The target is bacterial translation initiation factor IF-1: MPLKVQGKVIEALADSTFRVLLEENNSEILAYVAGRLRMNKIKILPGDTVVVEINSLSDKRGRIVYRGRMK

The starting binder is an 82-residue minibinder: SEEEEEIEEDERELRELLRVIERVGLSREDARELAMMFIRDLLEMKDSPRARRRLFRRIRRIVREFDPEFAEYVEEYFRRVQ

Folding the sequences together gives this model.
Amino acid sequence: MPLKVQGKVIEALADSTFRVLLEENNSEILAYVAGRLRMNKIKILPGDTVVVEINSLSDKRGRIVYRGRMK
Amino acid sequence: SEEEEEIEEDERELRELLRVIERVGLSREDARELAMMFIRDLLEMKDSPRARRRLFRRIRRIVREFDPEFAEYVEEYFRRVQ
């Protein structure tokens, strides 16, 4: 089961690809925006808080699944 | 058509991701893993087998230009999930 972790977008690398600083361990990862968010035209910008799906805290890559804070 | 427009947008997004991979300088293994994650996400969002096959043909062409060996892996993945 993948982990969902909160992070802050620090850099836009492309329209759908970002560098994200994970709050849990302060590591930086590369993350792409999940298709569901792209279909709904969700805009993500540097400074935004996002939820990222990863398989483990040591992953260097992830999938942004939500724009906002975890509940 | 809406289907064709969606597939064209998916193609643009994949090309953009591959450009980011090259710019950032990921290892070959990391590049392939990130690309495979994105490709799977694109294909899974298609509602119909026809749309998935059309998108796959675009993906295969793009990936062959980027990493021919990886393109074979992507094709095997697609064959398994049909």
């Amino acid at each position: 089961m993948p982990l969902k972790v909160q992070g802050k977008v620090i850099e836009a690398l492309a329209d759908s690809t970002f560098r994200v600083l994970l709050e849990e361990n302060n590591s930086e990862i590369l993350a792409y925006v999940a298709g569901r968010l792209r279909m709904n035209k969700i805009k993500i910008l540097p400074g935004d808080t996002v939820v990222v799906e990863i398989n483990s805290l040591s992953d260097k890559r992830g999938r942004i699944v939500y724009r906002g804070r975890m509940k | 058509s809406e289907e064709e427009e969606e597939i064209e947008e998916d193609e643009r997004e994949l090309r953009e991701l591959l450009r980011v991979i090259e710019r950032v300088g990921l290892s070959r293994e990391d590049a392939r893993e990130l690309a495979m994650m994105f490709i799977r996400d694109l294909l899974e969002m298609k509602d119909s087998p026809r749309a998935r096959r059309r998108l796959f043909r675009r993906i295969r062409r793009i990936v062959r230009e980027f990493d021919p060996e990886f393109a074979e892996y992507v094709e095997e993945y697609f064959r398994r999930v049909q």

All structures and binding outcomes here are computed predictions, not measurements.

Does editing binder Glu13 to Asp and Phe38 to Arg weaken or strengthen predicted association with the target?

Result: It weakens it greatly, so the starting design remains the baseline. Originally, Glu13 in helix 1 forms a salt bridge with target Arg38, while Phe38 in helix 2 packs against target Tyr32 and Arg38. The variant has no reliable pose. A shortened acid or a new positive charge near the target's arginine could be responsible.

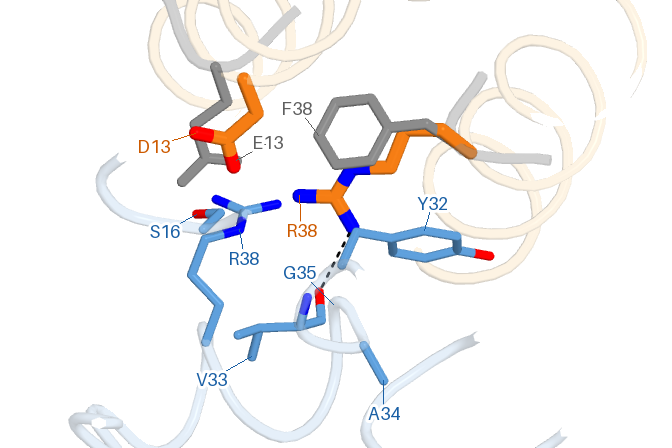
Binder Glu13 to Asp and Phe38 to Arg near target Tyr32 and Arg38, with old side chains gray, new ones orange and target residues blue. Each close-up shows one of several predicted models, with close polar atoms joined by dashes; some don't hold up in repeat predictions, and the text doesn't count them.

What is the impact of binder Leu34 to Asn on predicted binding strength?

Result: It decreases sharply, and the baseline stands. Leu34, in helix 2, rests against target Arg61. With Asn the binder finds no dependable placement, suggesting that this site needs nonpolar bulk.

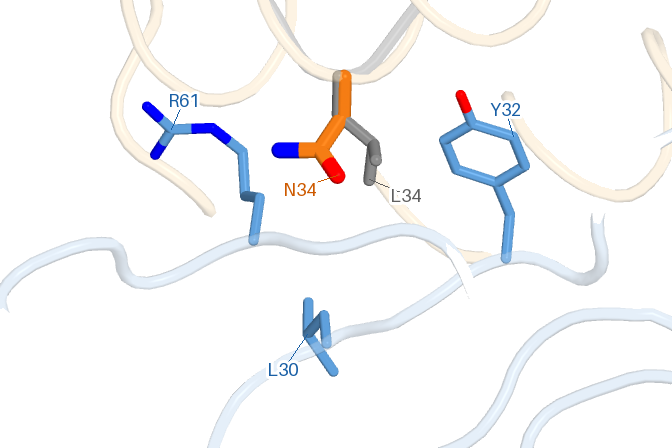
Leu34 to Asn, overlaid on the earlier pose, beside target Leu30, Tyr32 and Arg61.

Can the binder with Glu13 to Leu out-bind the baseline?

Result: Yes, it is predicted to, and it becomes the baseline. Leu13 packs against target Arg38 in place of the salt bridge. Binder Glu16 gains contact with target Asp15, while binder Phe38 loses contact with Arg38. Arginine has a hydrocarbon stem, and covering it may be worth more here than pairing its charge.

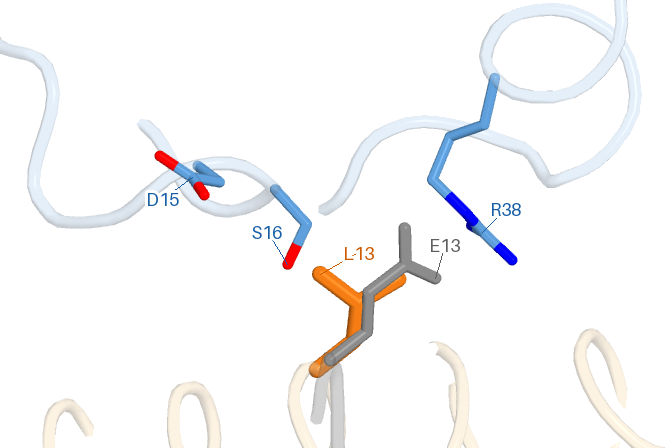
Glu13 to Leu beside target Asp15, Ser16 and Arg38.

Does binder Leu13 to Val weaken or strengthen the modelled association?

Result: It weakens it, so Leu13 stays. Valine only grazes target Ser16 and Arg38, and the salt bridge to Arg38 passes from binder Asp41 to Asp10. Valine is probably too short to replace leucine's packing.

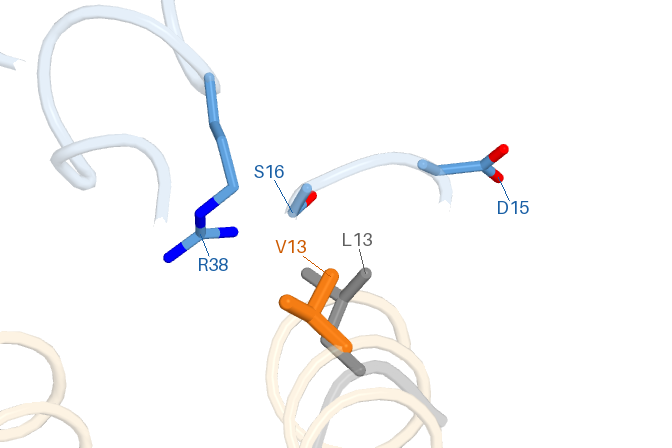
Leu13 to Val beside target Ser16 and Arg38.

How does binder Glu16 to Thr affect expected binding strength?

Result: It decreases greatly, and the edit is dropped. Glu16, in helix 1, lies against target Ala14 and Asp15 and hydrogen bonds to the Asp15 backbone. Threonine removes a clash of negative charges but hardly reaches either residue, so reach seems to matter more than charge.

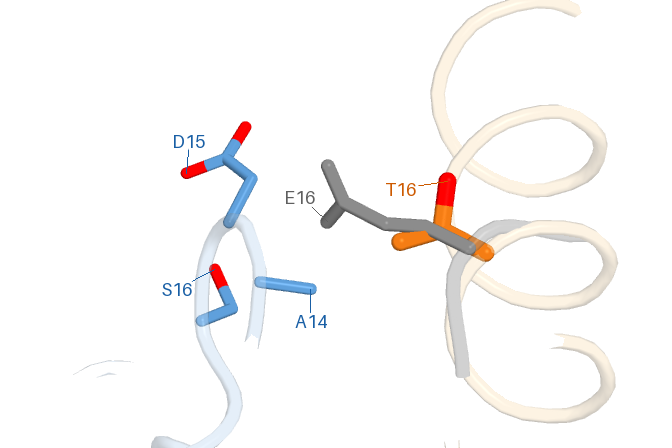
Glu16 to Thr beside target Ala14 and Asp15.

Can the variant with binder Leu17 to Tyr and Phe38 to Ile out-bind the baseline?

Result: No, it is predicted to fall far short. In the baseline, Leu17 of helix 1 brushes target Thr17, and Phe38 packs against target Tyr32. The variant has no convincing pose. Crowding by tyrosine and loss of the phenylalanine ring are both possible causes.

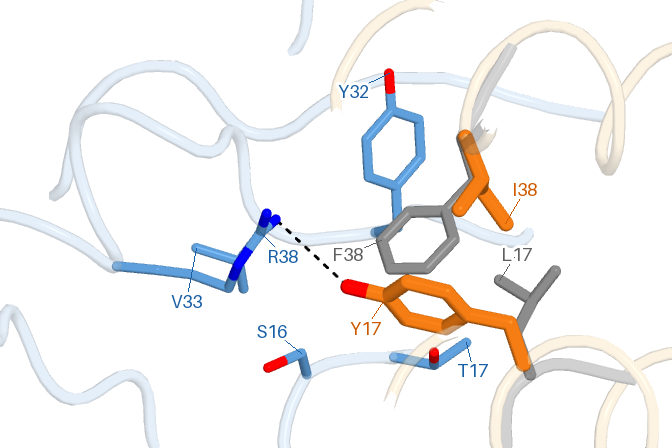
Leu17 to Tyr and Phe38 to Ile near target Thr17 and Tyr32.

Do binder Asp10 to Tyr and Asp41 to Glu weaken or strengthen the computed association?

Result: They weaken it severely, and neither is kept. Asp10 in helix 1 only skims target Arg38. Asp41 in helix 2, however, forms salt bridges with target Arg38 and Arg63, hydrogen bonds to the Gly35 backbone and packs against Tyr32. No reliable pose remains. A longer acid may not fit this network, though the tyrosine could also be responsible.

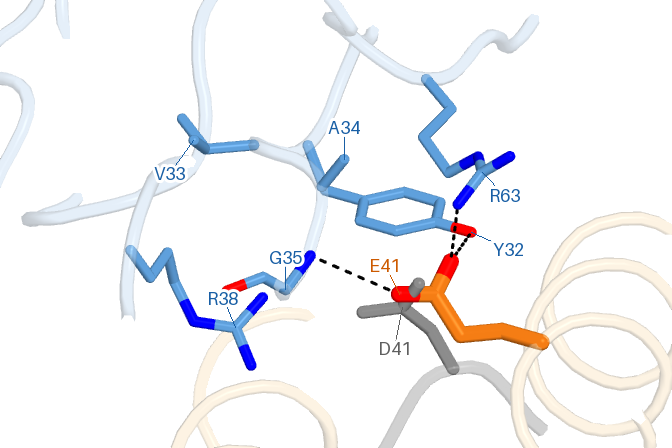
Asp41 to Glu among target Tyr32, Gly35, Arg38 and Arg63.

Identify the impact of binder Leu17 to Ile and Phe38 to Tyr on predicted binding strength.

Result: It decreases steeply, leaving the baseline unchanged. Ile17 sits more snugly on target Thr17, Tyr38 still meets target Tyr32, and binder Glu16 gains a hydrogen bond to target Ser16. These contacts do not explain the loss.

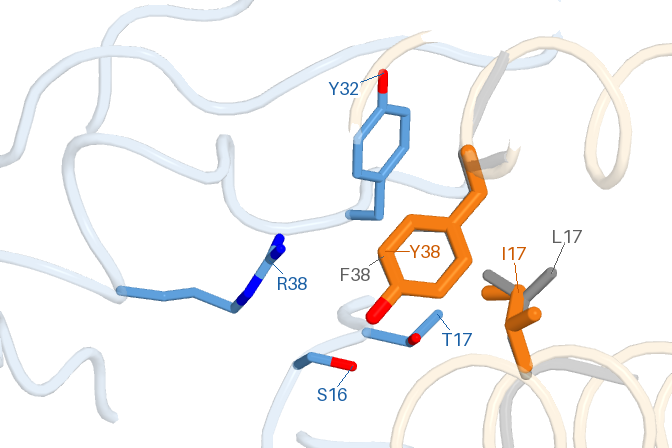
Leu17 to Ile and Phe38 to Tyr near target Ser16, Thr17 and Tyr32.

Can the binder with Met45 to Ala out-bind the baseline?

Result: No, it falls well short in the prediction. Met45, in helix 2, covers Gly35, Arg36 and Met39 on the target's helix. Alanine keeps only a faint contact with Met39, probably leaving this patch uncovered.

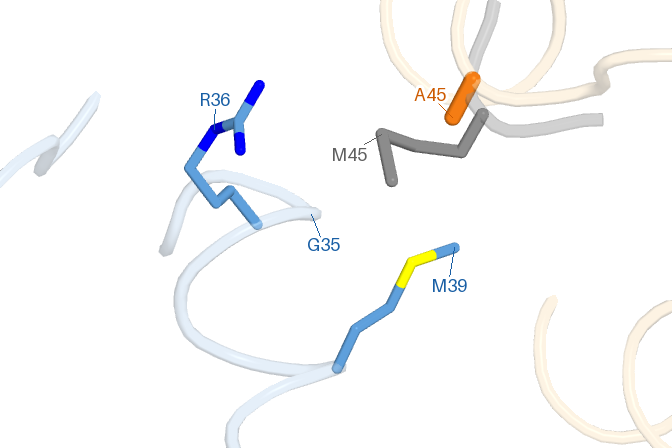
Met45 to Ala facing target Gly35, Arg36 and Met39.

Do binder Glu6 to His and Val24 to Glu weaken or strengthen the modelled association?

Result: They strengthen it, and both enter the baseline. Both lie in helix 1, where position 6 makes no lasting target contact before or after. Glu24 retains valine's packing against target Leu30 and adds a salt bridge to target Arg19, while binder Asp41 gains contact with target Ala34. The new bridge is a plausible cause, though the edits are not tested separately.

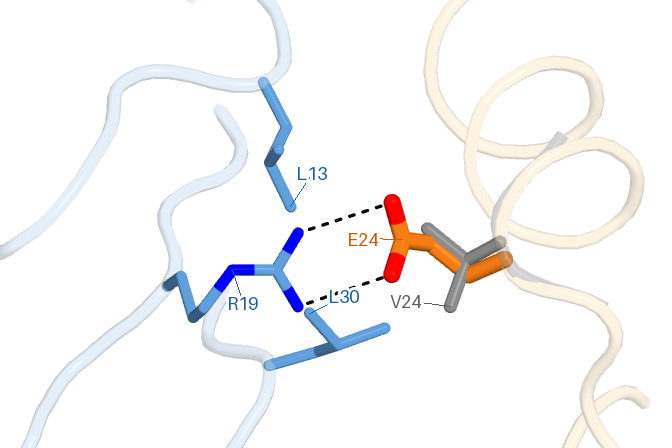
Val24 to Glu beside target Arg19 and Leu30.

What do binder Leu13 to Asp and Asp41 to Thr do to expected binding strength?

Result: It decreases greatly, and both are discarded. Binder Asp13 and Asp10 now pair with target Arg38, but leucine's packing is gone. Thr41 hydrogen bonds to target Tyr32 while giving up the links to Gly35, Arg38 and Arg63. Binder Leu17 and Met37 also lose contact with target Thr17 and Gly62, respectively. The new charge pairs apparently cannot make up for these losses.

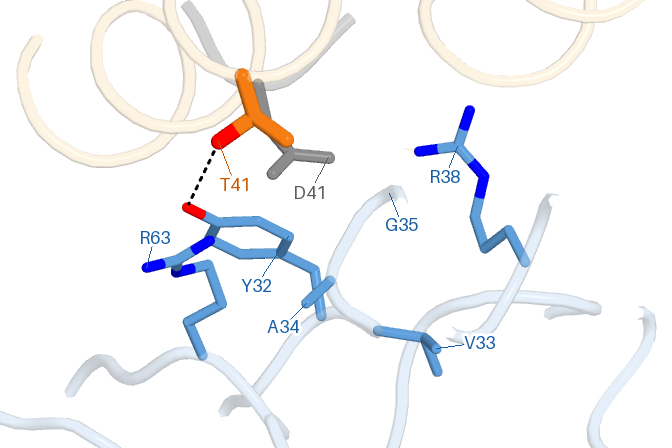
Asp41 to Thr among target Tyr32, Gly35, Arg38 and Arg63.

Can the binder with Ala71 to Gly out-bind the baseline?

Result: No, the prediction is roughly a tie, so Ala71 stays. This helix 4 position has no sustained target contact with either residue, which fits the outcome.

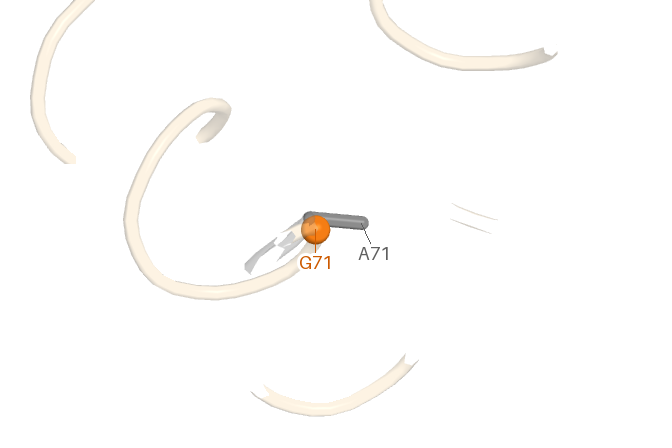
Ala71 to Gly, with no target residue near enough to draw.

Do binder Ile21 to Thr and Leu34 to Phe weaken or strengthen predicted association?

Result: They strengthen it, and this variant becomes the baseline. Position 21, in helix 1, stays clear of the target. Leu34 packs against target Tyr32 and Arg61, whereas Phe34 also reaches Thr17, Leu30 and Ala31. Binder Val20 replaces Leu17 against target Thr17, and binder Phe38 regains target Arg38. The ring probably covers the target's strands more fully, although Thr21 may contribute.

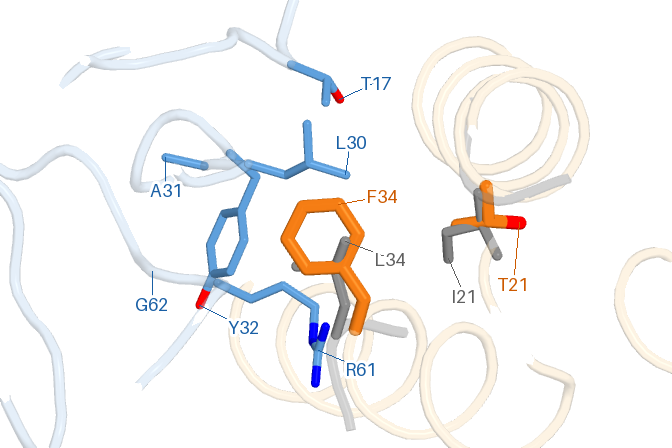
Leu34 to Phe and Ile21 to Thr, with target Thr17, Leu30, Ala31, Tyr32 and Arg61.

Identify the impact of binder Glu16 to Gln and Ala35 to Val on computed binding strength.

Result: It is essentially unaffected, and neither edit is adopted. Gln16 keeps the contact with target Ala14 and the hydrogen bond to the Asp15 backbone, and trades charge repulsion for another hydrogen bond to Asp15. Position 35, in helix 2, has no steady target contact either way. Together with the threonine variant, this suggests that position 16 needs a long polar side chain, charged or not.

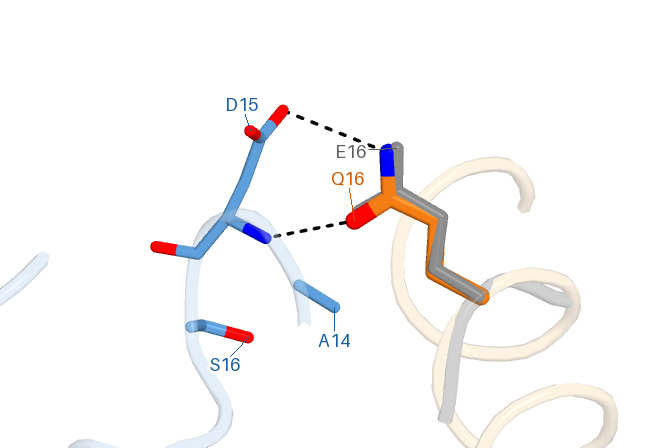
Glu16 to Gln beside target Ala14 and Asp15.

Can the variant with binder Leu26 to Ser and Phe34 to Leu out-bind the baseline?

Result: No, it is expected to fall far short. Serine, in the loop after helix 1, loses leucine's packing against target Leu30, and Leu34 no longer reaches target Thr17. Binder Arg12 also loses its salt bridge to target Asp15. Earlier baselines tolerate Leu34, so the loop edit may account for much of the drop.

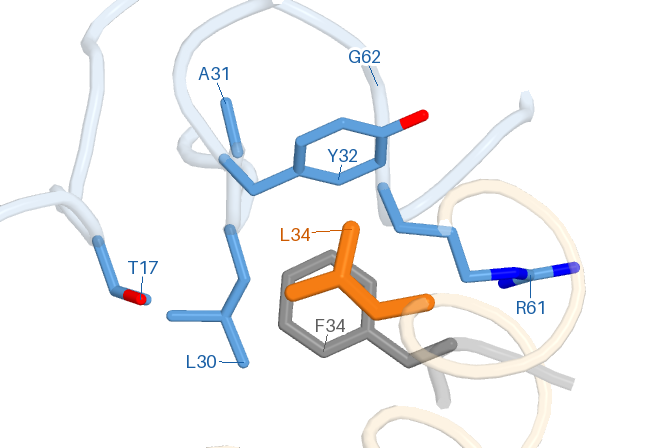
Phe34 to Leu against target Thr17, Leu30, Tyr32 and Arg61.

Do binder Leu17 to Gln and Phe38 to Tyr weaken or strengthen the modelled association?

Result: They weaken it greatly, and the baseline holds. Gln17, like leucine, only grazes target Thr17 and Tyr32. Tyr38 keeps its contact with Tyr32 and hydrogen bonds to target Ser16, but leaves target Arg38. Binder Val20 and Glu24 lose packing against target Thr17 and Leu30, respectively. Both Tyr38 variants fare badly, which casts suspicion on the hydroxyl, but both also alter Leu17.

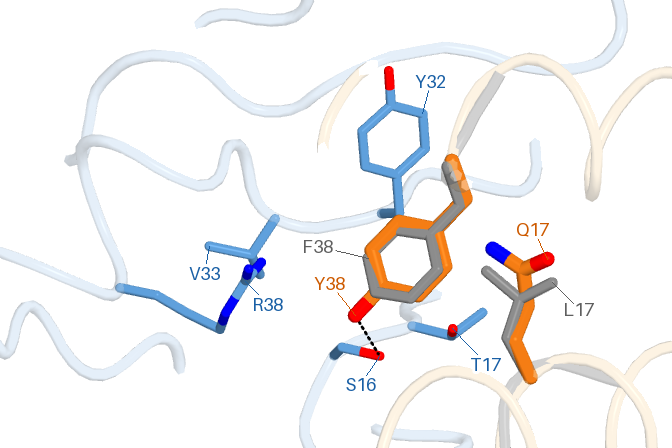
Leu17 to Gln and Phe38 to Tyr near target Ser16, Thr17, Tyr32 and Arg38.

The best design carries Glu6 to His, Glu13 to Leu, Ile21 to Thr, Val24 to Glu and Leu34 to Phe. It has a confidently modelled interface and is predicted to bind far better than the start.

Its sequence is: SEEEEHIEEDERLLRELLRVTEREGLSREDAREFAMMFIRDLLEMKDSPRARRRLFRRIRRIVREFDPEFAEYVEEYFRRVQ

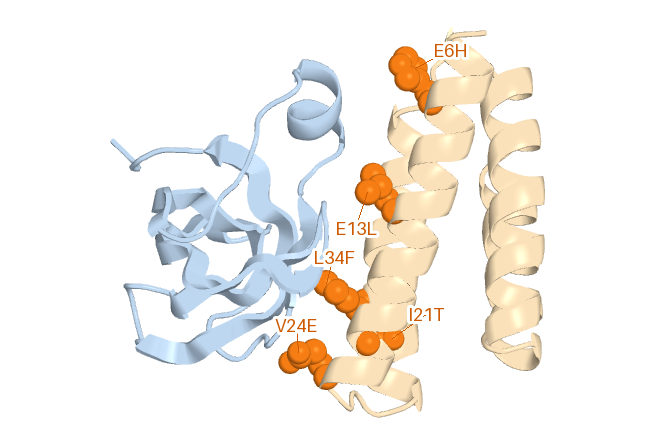
The final complex, with the target pale blue, the binder pale orange and side chains that differ from the start as orange spheres.

The predictions favor broad nonpolar packing from binder helix 2: Phe34 across the target's strands, Phe38 against target Tyr32 and Arg38, and Met45 on the target's helix. Binder Met37 adds a backbone hydrogen bond to target Tyr32. From helix 1 and the following loop, they favor leucine at 13 against target Arg38, a long polar residue at 16 reaching the target Asp15 backbone, and leucine at 26 against target Leu30. Binder acids meet the target's arginines: Glu24 pairs with Arg19, Asp30 and Glu33 with Arg61, and Asp41 with Arg38 and Arg63.

The predictions disfavor shortening binder Leu13, Glu16 or Met45 and placing a small polar residue at 34. Replacing Leu17, Leu26, Phe38 or Asp41 also looks risky, though each is changed only alongside another edit. An added salt bridge looks most useful when it preserves the existing packing.